# Substitutions in a minibinder against a molybdopterin-dependent oxidoreductase

The target is a molybdopterin-dependent oxidoreductase from an unclassified Maricaulis.

Target sequence: MRLGLAALALATPLVLTGCDQASGPQRYAADFLVIHGETGTVNRGPIDPVYEPLLDRLGIEFEVAFQLNTPVLEALPQYEIRADFPEGGDFHTFSGPRLSDVLALADIRGNTLRITAIDGYQRDVDLERIRQFNVVLAVEMDGRALPLGGFGPAMLVWPRQTDEALFGMPDDDWVWGVLAMEALETPQN

Starting binder sequence: QDREKPEIQSILYEIAQKSKNAEEGLKLFEEKMKELSEEGRVDEEMYEHLKDIFMVMLSHHLEQQEQ

Structure prediction before any mutation:
Amino acid sequence: MRLGLAALALATPLVLTGCDQASGPQRYAADFLVIHGETGTVNRGPIDPVYEPLLDRLGIEFEVAFQLNTPVLEALPQYEIRADFPEGGDFHTFSGPRLSDVLALADIRGNTLRITAIDGYQRDVDLERIRQFNVVLAVEMDGRALPLGGFGPAMLVWPRQTDEALFGMPDDDWVWGVLAMEALETPQN
Amino acid sequence: QDREKPEIQSILYEIAQKSKNAEEGLKLFEEKMKELSEEGRVDEEMYEHLKDIFMVMLSHHLEQQEQ
């Protein structure tokens, strides 16, 4: 493996490593992921029901939002979590930025994160819990991007195997297929 | 309540991955939806939602293949 890499590096023109065009097929599906609601950072306007009918069908609505993309996610510190999902099933190595770091880029406020998945599954998760635990917004599993037919675009992965406060945690907040996250202020009892 | 990965979405993803263009992808999608509907596995509301999901899968796949 050693000499092949060196020879390849010398033989590959920098220009032809088409990866520099970086608009291509190796982008994460997380480029579809949007953060909205009580956000301080925004970079897009409303959804377009013609070109984004899935978000429209899911009832996602905003005047402004923070759209994620691969470069933004890759610029954050990356973490790995080895975890069984479903609980008691196979172990996988999930990787991506810490969710709290992603939310900090969006400068979110409020107490609740409403997470909506590609199939309409929705969970409200306390932002305090997300900040308290080392929750990863996974975009890779076992070294490969999460596929849209699997857990993609992104997935919340919790440190259930290593944090005693989370031992026995059910899978309800291990939201996969994440498309949208809304920062909310909800009333407490 | 464990949320299980839907079998139908996995099937649609495989169809999108083997599609060479939008026309072929939509044709294969419609053929599969007809089959599933006849089996009673997909109703009209599910069909519309699955179509929107499939178009995301297909669009993403075709962008990756941009040649």

Every structure and reported effect comes from computational modelling of the interface, not from measurement.

1. With histidine in place of the binder's Arg3, leucine in place of Lys5 and threonine in place of Gln64, the modelled interface is plausibly far less stable, and the starting sequence remains the working design. Arg3, on helix 1, originally forms a salt bridge with target Asp119, lies against Tyr121 and Trp176, and hydrogen-bonds to the Trp176 backbone. Shorter, mostly neutral histidine probably cannot do the same, but the mutant has no reliable pose in which to check this.

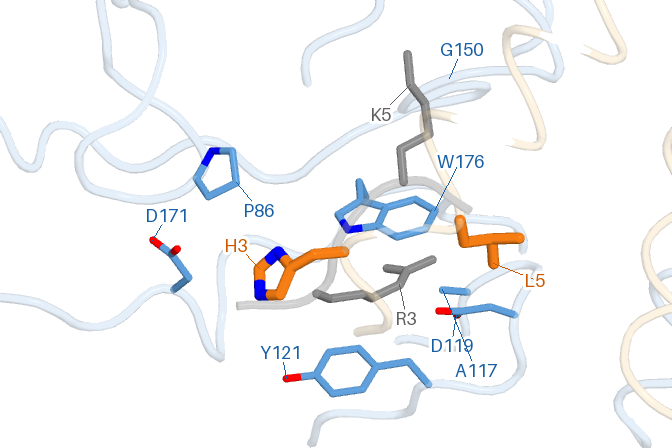
Histidine in place of Arg3 and leucine in place of Lys5, with old side chains gray, new ones orange and target residues, including Asp119 and Trp176, blue. Only one of the repeated predictions is pictured each time, with dashes for its possible hydrogen bonds; only those that persist from model to model count as bonds in the text.

2. The mutant with histidine in place of Gln1, isoleucine in place of Arg3, tryptophan in place of Glu48 and phenylalanine in place of Ile53 is predicted to bind far worse, and is dropped. Its placement is uncertain. Losing the Arg3 charge may matter, as may crowding where Ile53, on helix 3, meets target Leu54 and Ile118.

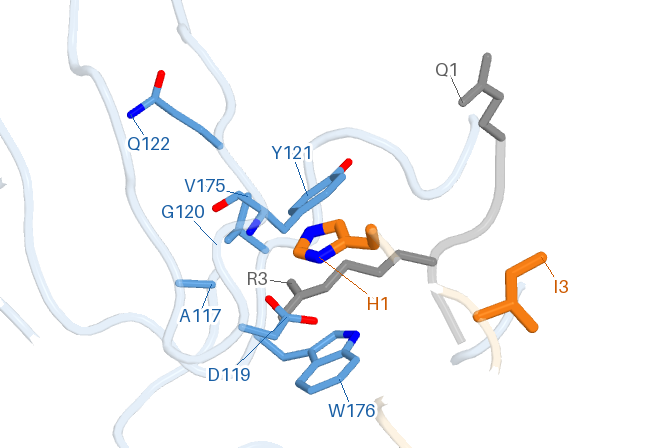
Isoleucine in place of Arg3 and histidine in place of Gln1, overlaid on the earlier pose near target Asp119, Tyr121 and Trp176.

3. Seemingly, with leucine in place of Met57, predicted affinity is far lower than that of the working design, so methionine stays. Both helix 3 side chains touch target Leu148, but the pose shifts. Despite new contacts near the binder's N-terminus, its Tyr13 loses target Pro147 and Leu148, and its His60 loses target Phe32. Branched leucine may fit less easily here than flexible methionine.

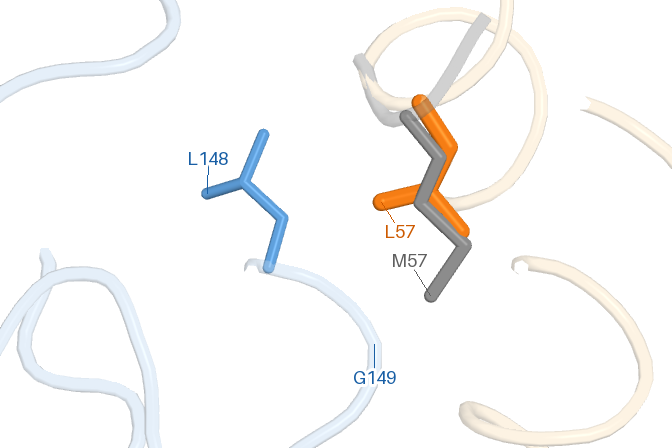
Leucine in place of Met57, beside target Leu148 and Gly149.

4. Leucine in place of Val56 is predicted to enhance affinity, and it enters the working design. Valine, on helix 3, rests against target Phe32 and Leu54, whereas leucine contacts Phe32 and Leu148. The longer side chain probably spans this hydrophobic patch more effectively.

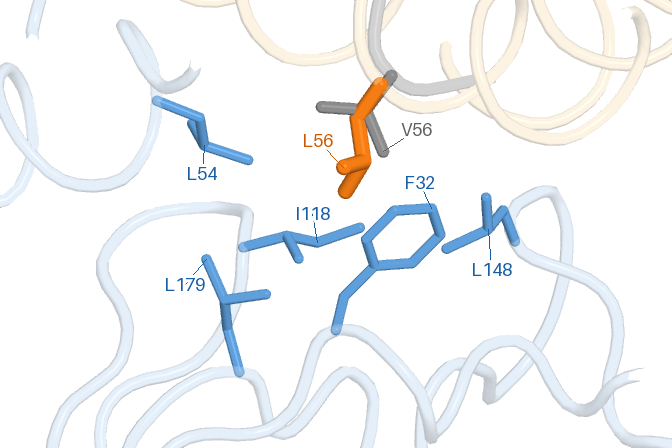
Leucine in place of Val56, among target Phe32, Leu54 and Leu148.

5. Benchmarked against the working design, the mutant with methionine in place of Glu48, asparagine in place of Asp52 and leucine in place of Glu63 ranks far lower for predicted binding. It yields no dependable pose and is set aside. Of these helix 3 residues, only Asp52 is firmly engaged beforehand, lying against target Pro53 and Leu54 and forming a salt bridge with Arg57. Loss of its charge is the likeliest cause, though that substitution is not tested alone.

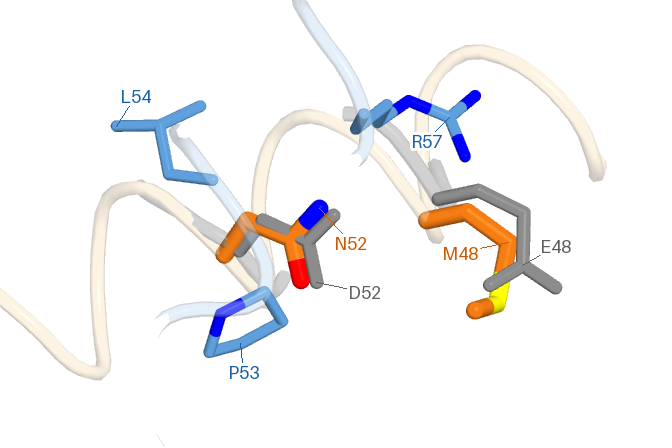
Asparagine in place of Asp52 and methionine in place of Glu48, near target Pro53, Leu54 and Arg57.

6. With methionine in place of Arg3, tyrosine in place of both Asp52 and Ile53, and glutamate in place of His60, the computed interface is plausibly much less stable. None is kept, and the model cannot place the mutant with confidence. The binder's charged partners for target Asp119 and Arg57 are both gone, and two bulky rings may crowd target Leu54.

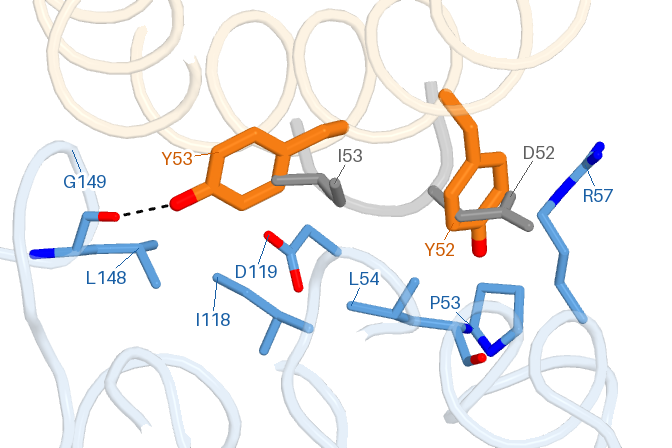
Tyrosine in place of both Asp52 and Ile53, near target Leu54, Arg57 and Ile118.

7. The mutant with asparagine in place of His60 is expected to bind far worse, so histidine is retained. In the working design, this helix 3 ring sits against target Arg27, Phe32 and Leu148, while the mutant finds no convincing pose. A small polar amide probably cannot replace the ring's broad packing surface.

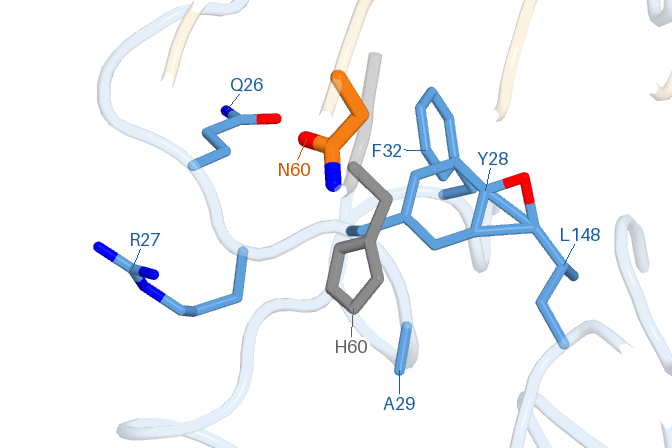
Asparagine in place of His60, near target Arg27, Phe32 and Leu148.

8. With methionine in place of Gln9, valine in place of Leu56 and arginine in place of Glu63, computed affinity appears far lower, and the working design stands. Binder Met9 settles against target Ile118, and binder Arg63 finds no steady partner. Val56 keeps target Phe32 but loses Leu148, and binder Pro6 loses target Gly150. The return to valine probably contributes, in line with mutant 4, but may not explain the whole decline.

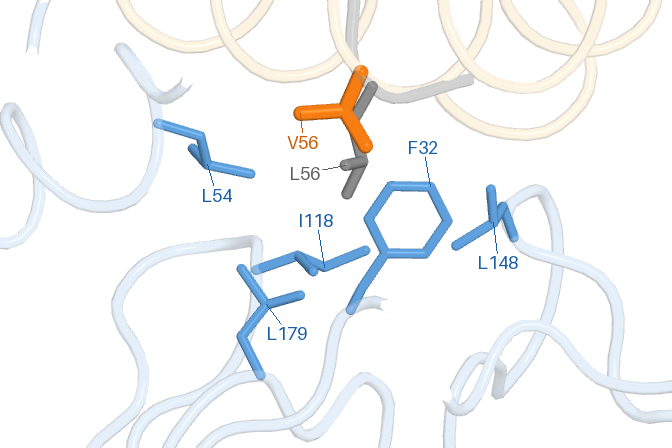
Valine in place of Leu56, among target Phe32, Leu54 and Leu148.

9. Tyrosine in place of each of Arg3, Asp52 and Ile53, together with asparagine in place of Gln9, is predicted to reduce affinity sharply. The mutant has no trustworthy pose and is discarded. As in mutant 6, it cannot form the salt bridges to target Asp119 and Arg57, although lost charge cannot be separated from added bulk.

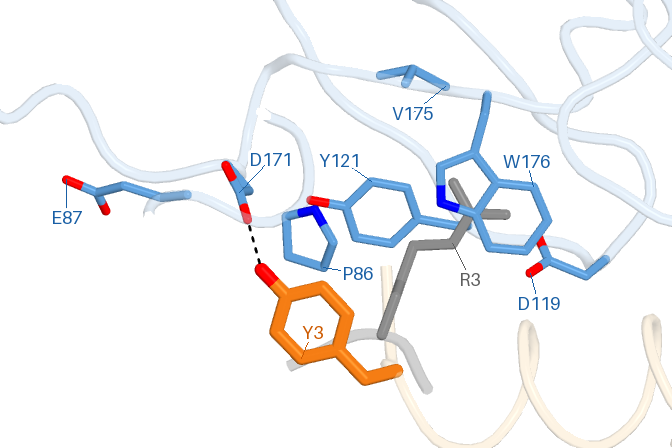
Tyrosine in place of Arg3, near target Asp119, Tyr121 and Trp176.

10. Against the working design, the mutant with asparagine in place of Gln1 ranks about equally for predicted binding, and is not adopted. In the N-terminal loop, the Gln1 backbone hydrogen-bonds to target Asp172, whereas Asn1 only grazes target Asp171. Binder Pro6 also loses target Gly150, suggesting that neither lost contact counts for much in this pose.

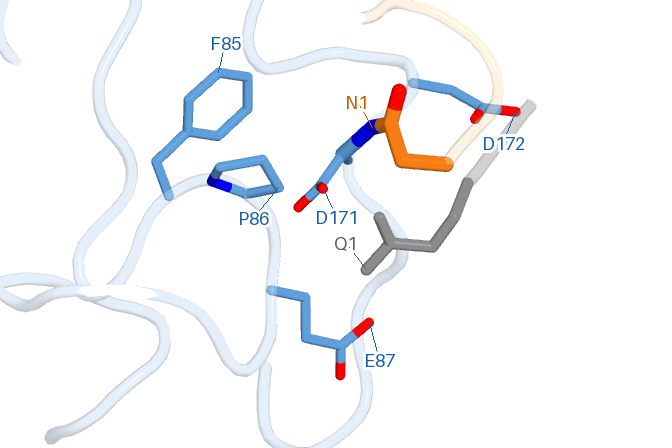
Asparagine in place of Gln1, near target Asp171 and Asp172.

11. With threonine in place of Gln9 and glutamate in place of both Ile53 and Gln64, the modelled interface is plausibly about as stable as before, leaving the working design unchanged. Thr9 gains a hydrogen bond to the target's Gly149 backbone, Glu64 leans on target Arg27, and binder Gln1 adds contacts. Glu53 still meets target Leu54 and Ile118, presumably through its methylene groups. The gains may offset a cost of placing charge beside hydrophobic residues.

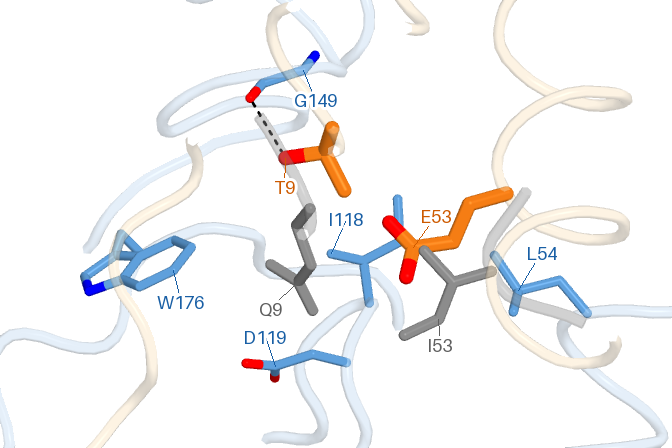
Glutamate in place of Ile53 and threonine in place of Gln9, near target Leu54, Ile118 and Gly149.

12. The mutant with valine in place of Arg3, phenylalanine in place of Tyr13 and proline in place of His60 is modelled as binding far worse, and is rejected. No reliable pose emerges. Proline removes the ring implicated by mutant 7 and may distort helix 3, while valine cannot pair with target Asp119. Any effect at position 13, where tyrosine lies along target Pro147, Leu148 and Gly149, is obscured.

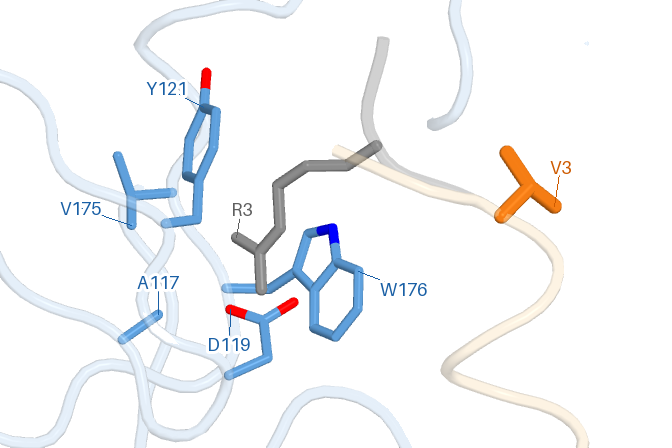
Valine in place of Arg3, overlaid on the earlier pose near target Asp119, Tyr121 and Trp176.

13. With arginine in place of Pro6, isoleucine in place of Gln9, aspartate in place of Glu48 and methionine in place of Gln64, predicted affinity is seemingly higher, and all four are carried forward. On helix 1, Arg6 keeps proline's contact with target Trp176 and exchanges Gly150 for Phe151, an aromatic setting that may suit a cation. Met64 rests on target Arg27, while Ile9 and Asp48 make only glancing contact. Binder Arg3 gives up target Asp119, Tyr121 and the Trp176 backbone, and binder Gln1 takes over those partners. No single substitution can be credited.

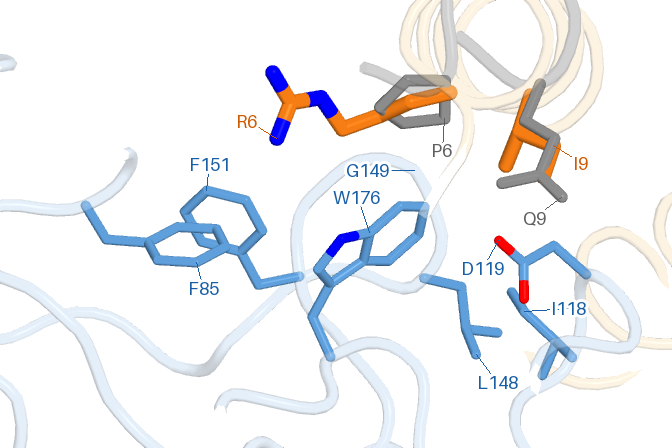
Arginine in place of Pro6 and isoleucine in place of Gln9, near target Gly149, Phe151 and Trp176.

14. Methionine in place of Tyr13, glutamine in place of Ser59 and glutamine in place of Met64 are together predicted to enhance affinity, giving a new working design. Met13 keeps tyrosine's contacts with target Pro147, Leu148 and Gly149, and Gln59 brushes target Phe32. Gln64 lies against target Gln26 and hydrogen-bonds to the Arg27 backbone. The pose shifts, bringing binder Ile9 and Met57 onto target Gly149 and binder His60 onto target Ala29. Flexible Met13 may help the helices settle, but its contribution is not isolated.

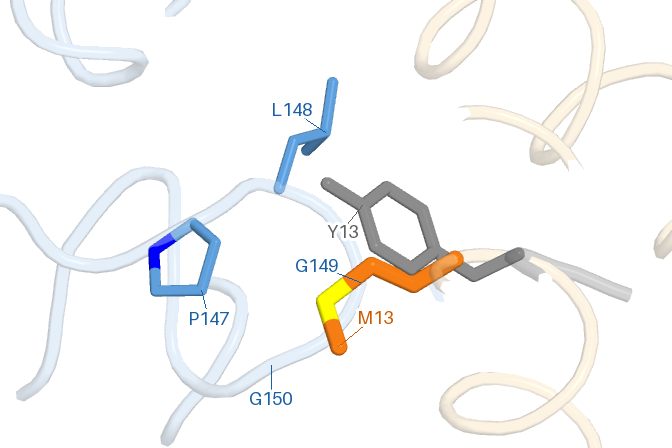
Methionine in place of Tyr13, along target Pro147, Leu148 and Gly149.

15. Compared with the working design, the mutant with methionine in place of Ile9, tyrosine in place of Met13, glutamate in place of Asp48 and serine in place of Gln59 ranks lower for predicted binding, and is not kept. Position 9 trades target Asp119 and Gly149 for Ile118, and Ser59 lacks the light contact with target Phe32. Positions 13 and 48 keep their partners. As the pose shifts, binder Met57 also leaves Gly149, so looser packing on that target loop may explain the decline.

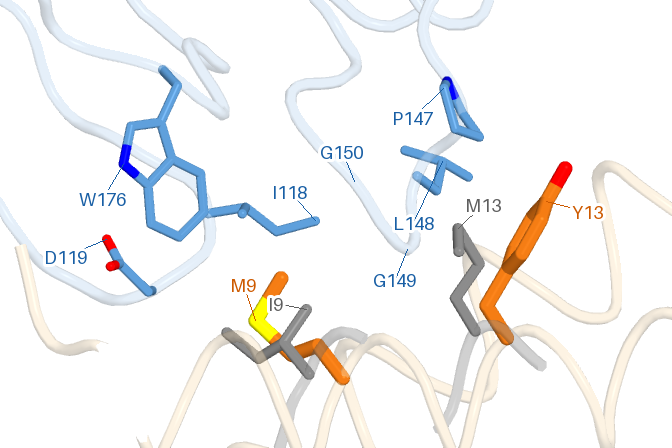
Tyrosine in place of Met13 and methionine in place of Ile9, near target Ile118, Leu148 and Gly149.

Mutant 14 is the best design overall, with a confidently modelled interface and far better predicted binding than the start. It differs from the start in carrying Arg6, Ile9, Met13, Asp48, Leu56 and Gln59.

Final binder sequence: QDREKREIISILMEIAQKSKNAEEGLKLFEEKMKELSEEGRVDEEMYDHLKDIFMLMLQHHLEQQEQ

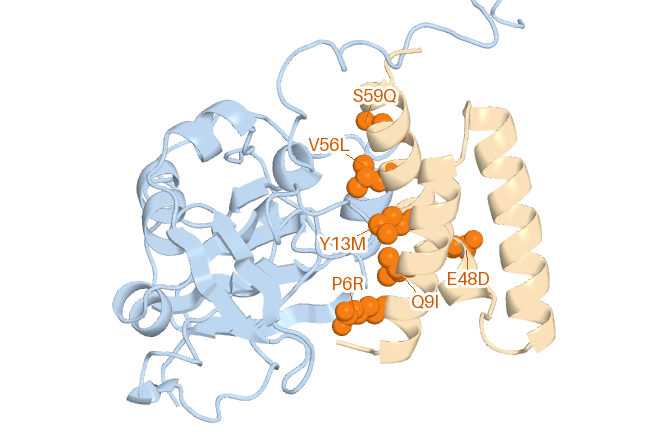
The final complex, with the target pale blue, the binder pale orange and side chains that differ from the start as orange spheres.

The predictions favor a binder whose helix 3 covers target Phe32 and Leu148 with well-fitting side chains. Single substitutions support leucine over valine at 56, methionine over leucine at 57 and histidine over asparagine at 60. Combined substitutions suggest keeping an acid at 52 for target Arg57. Binder Ile53 covers target Leu54 and Ile118, though glutamate is tolerated there in one combination. In the final model, binder His49 and Gln64 hydrogen-bond to the target backbone, and binder Glu63 pairs with target Arg27.

On helix 1, where the evidence comes from grouped substitutions, the predictions favor nonpolar Ile9 and Met13 against the target loop around Gly149, and Arg6 against target Trp176. They also favor a polar partner for target Asp119, supplied first by binder Arg3 and later by Gln1. They disfavor combinations that replace Arg3 while it holds that role, neutralize Asp52, put aromatic rings at 52 or 53, or introduce proline at 60.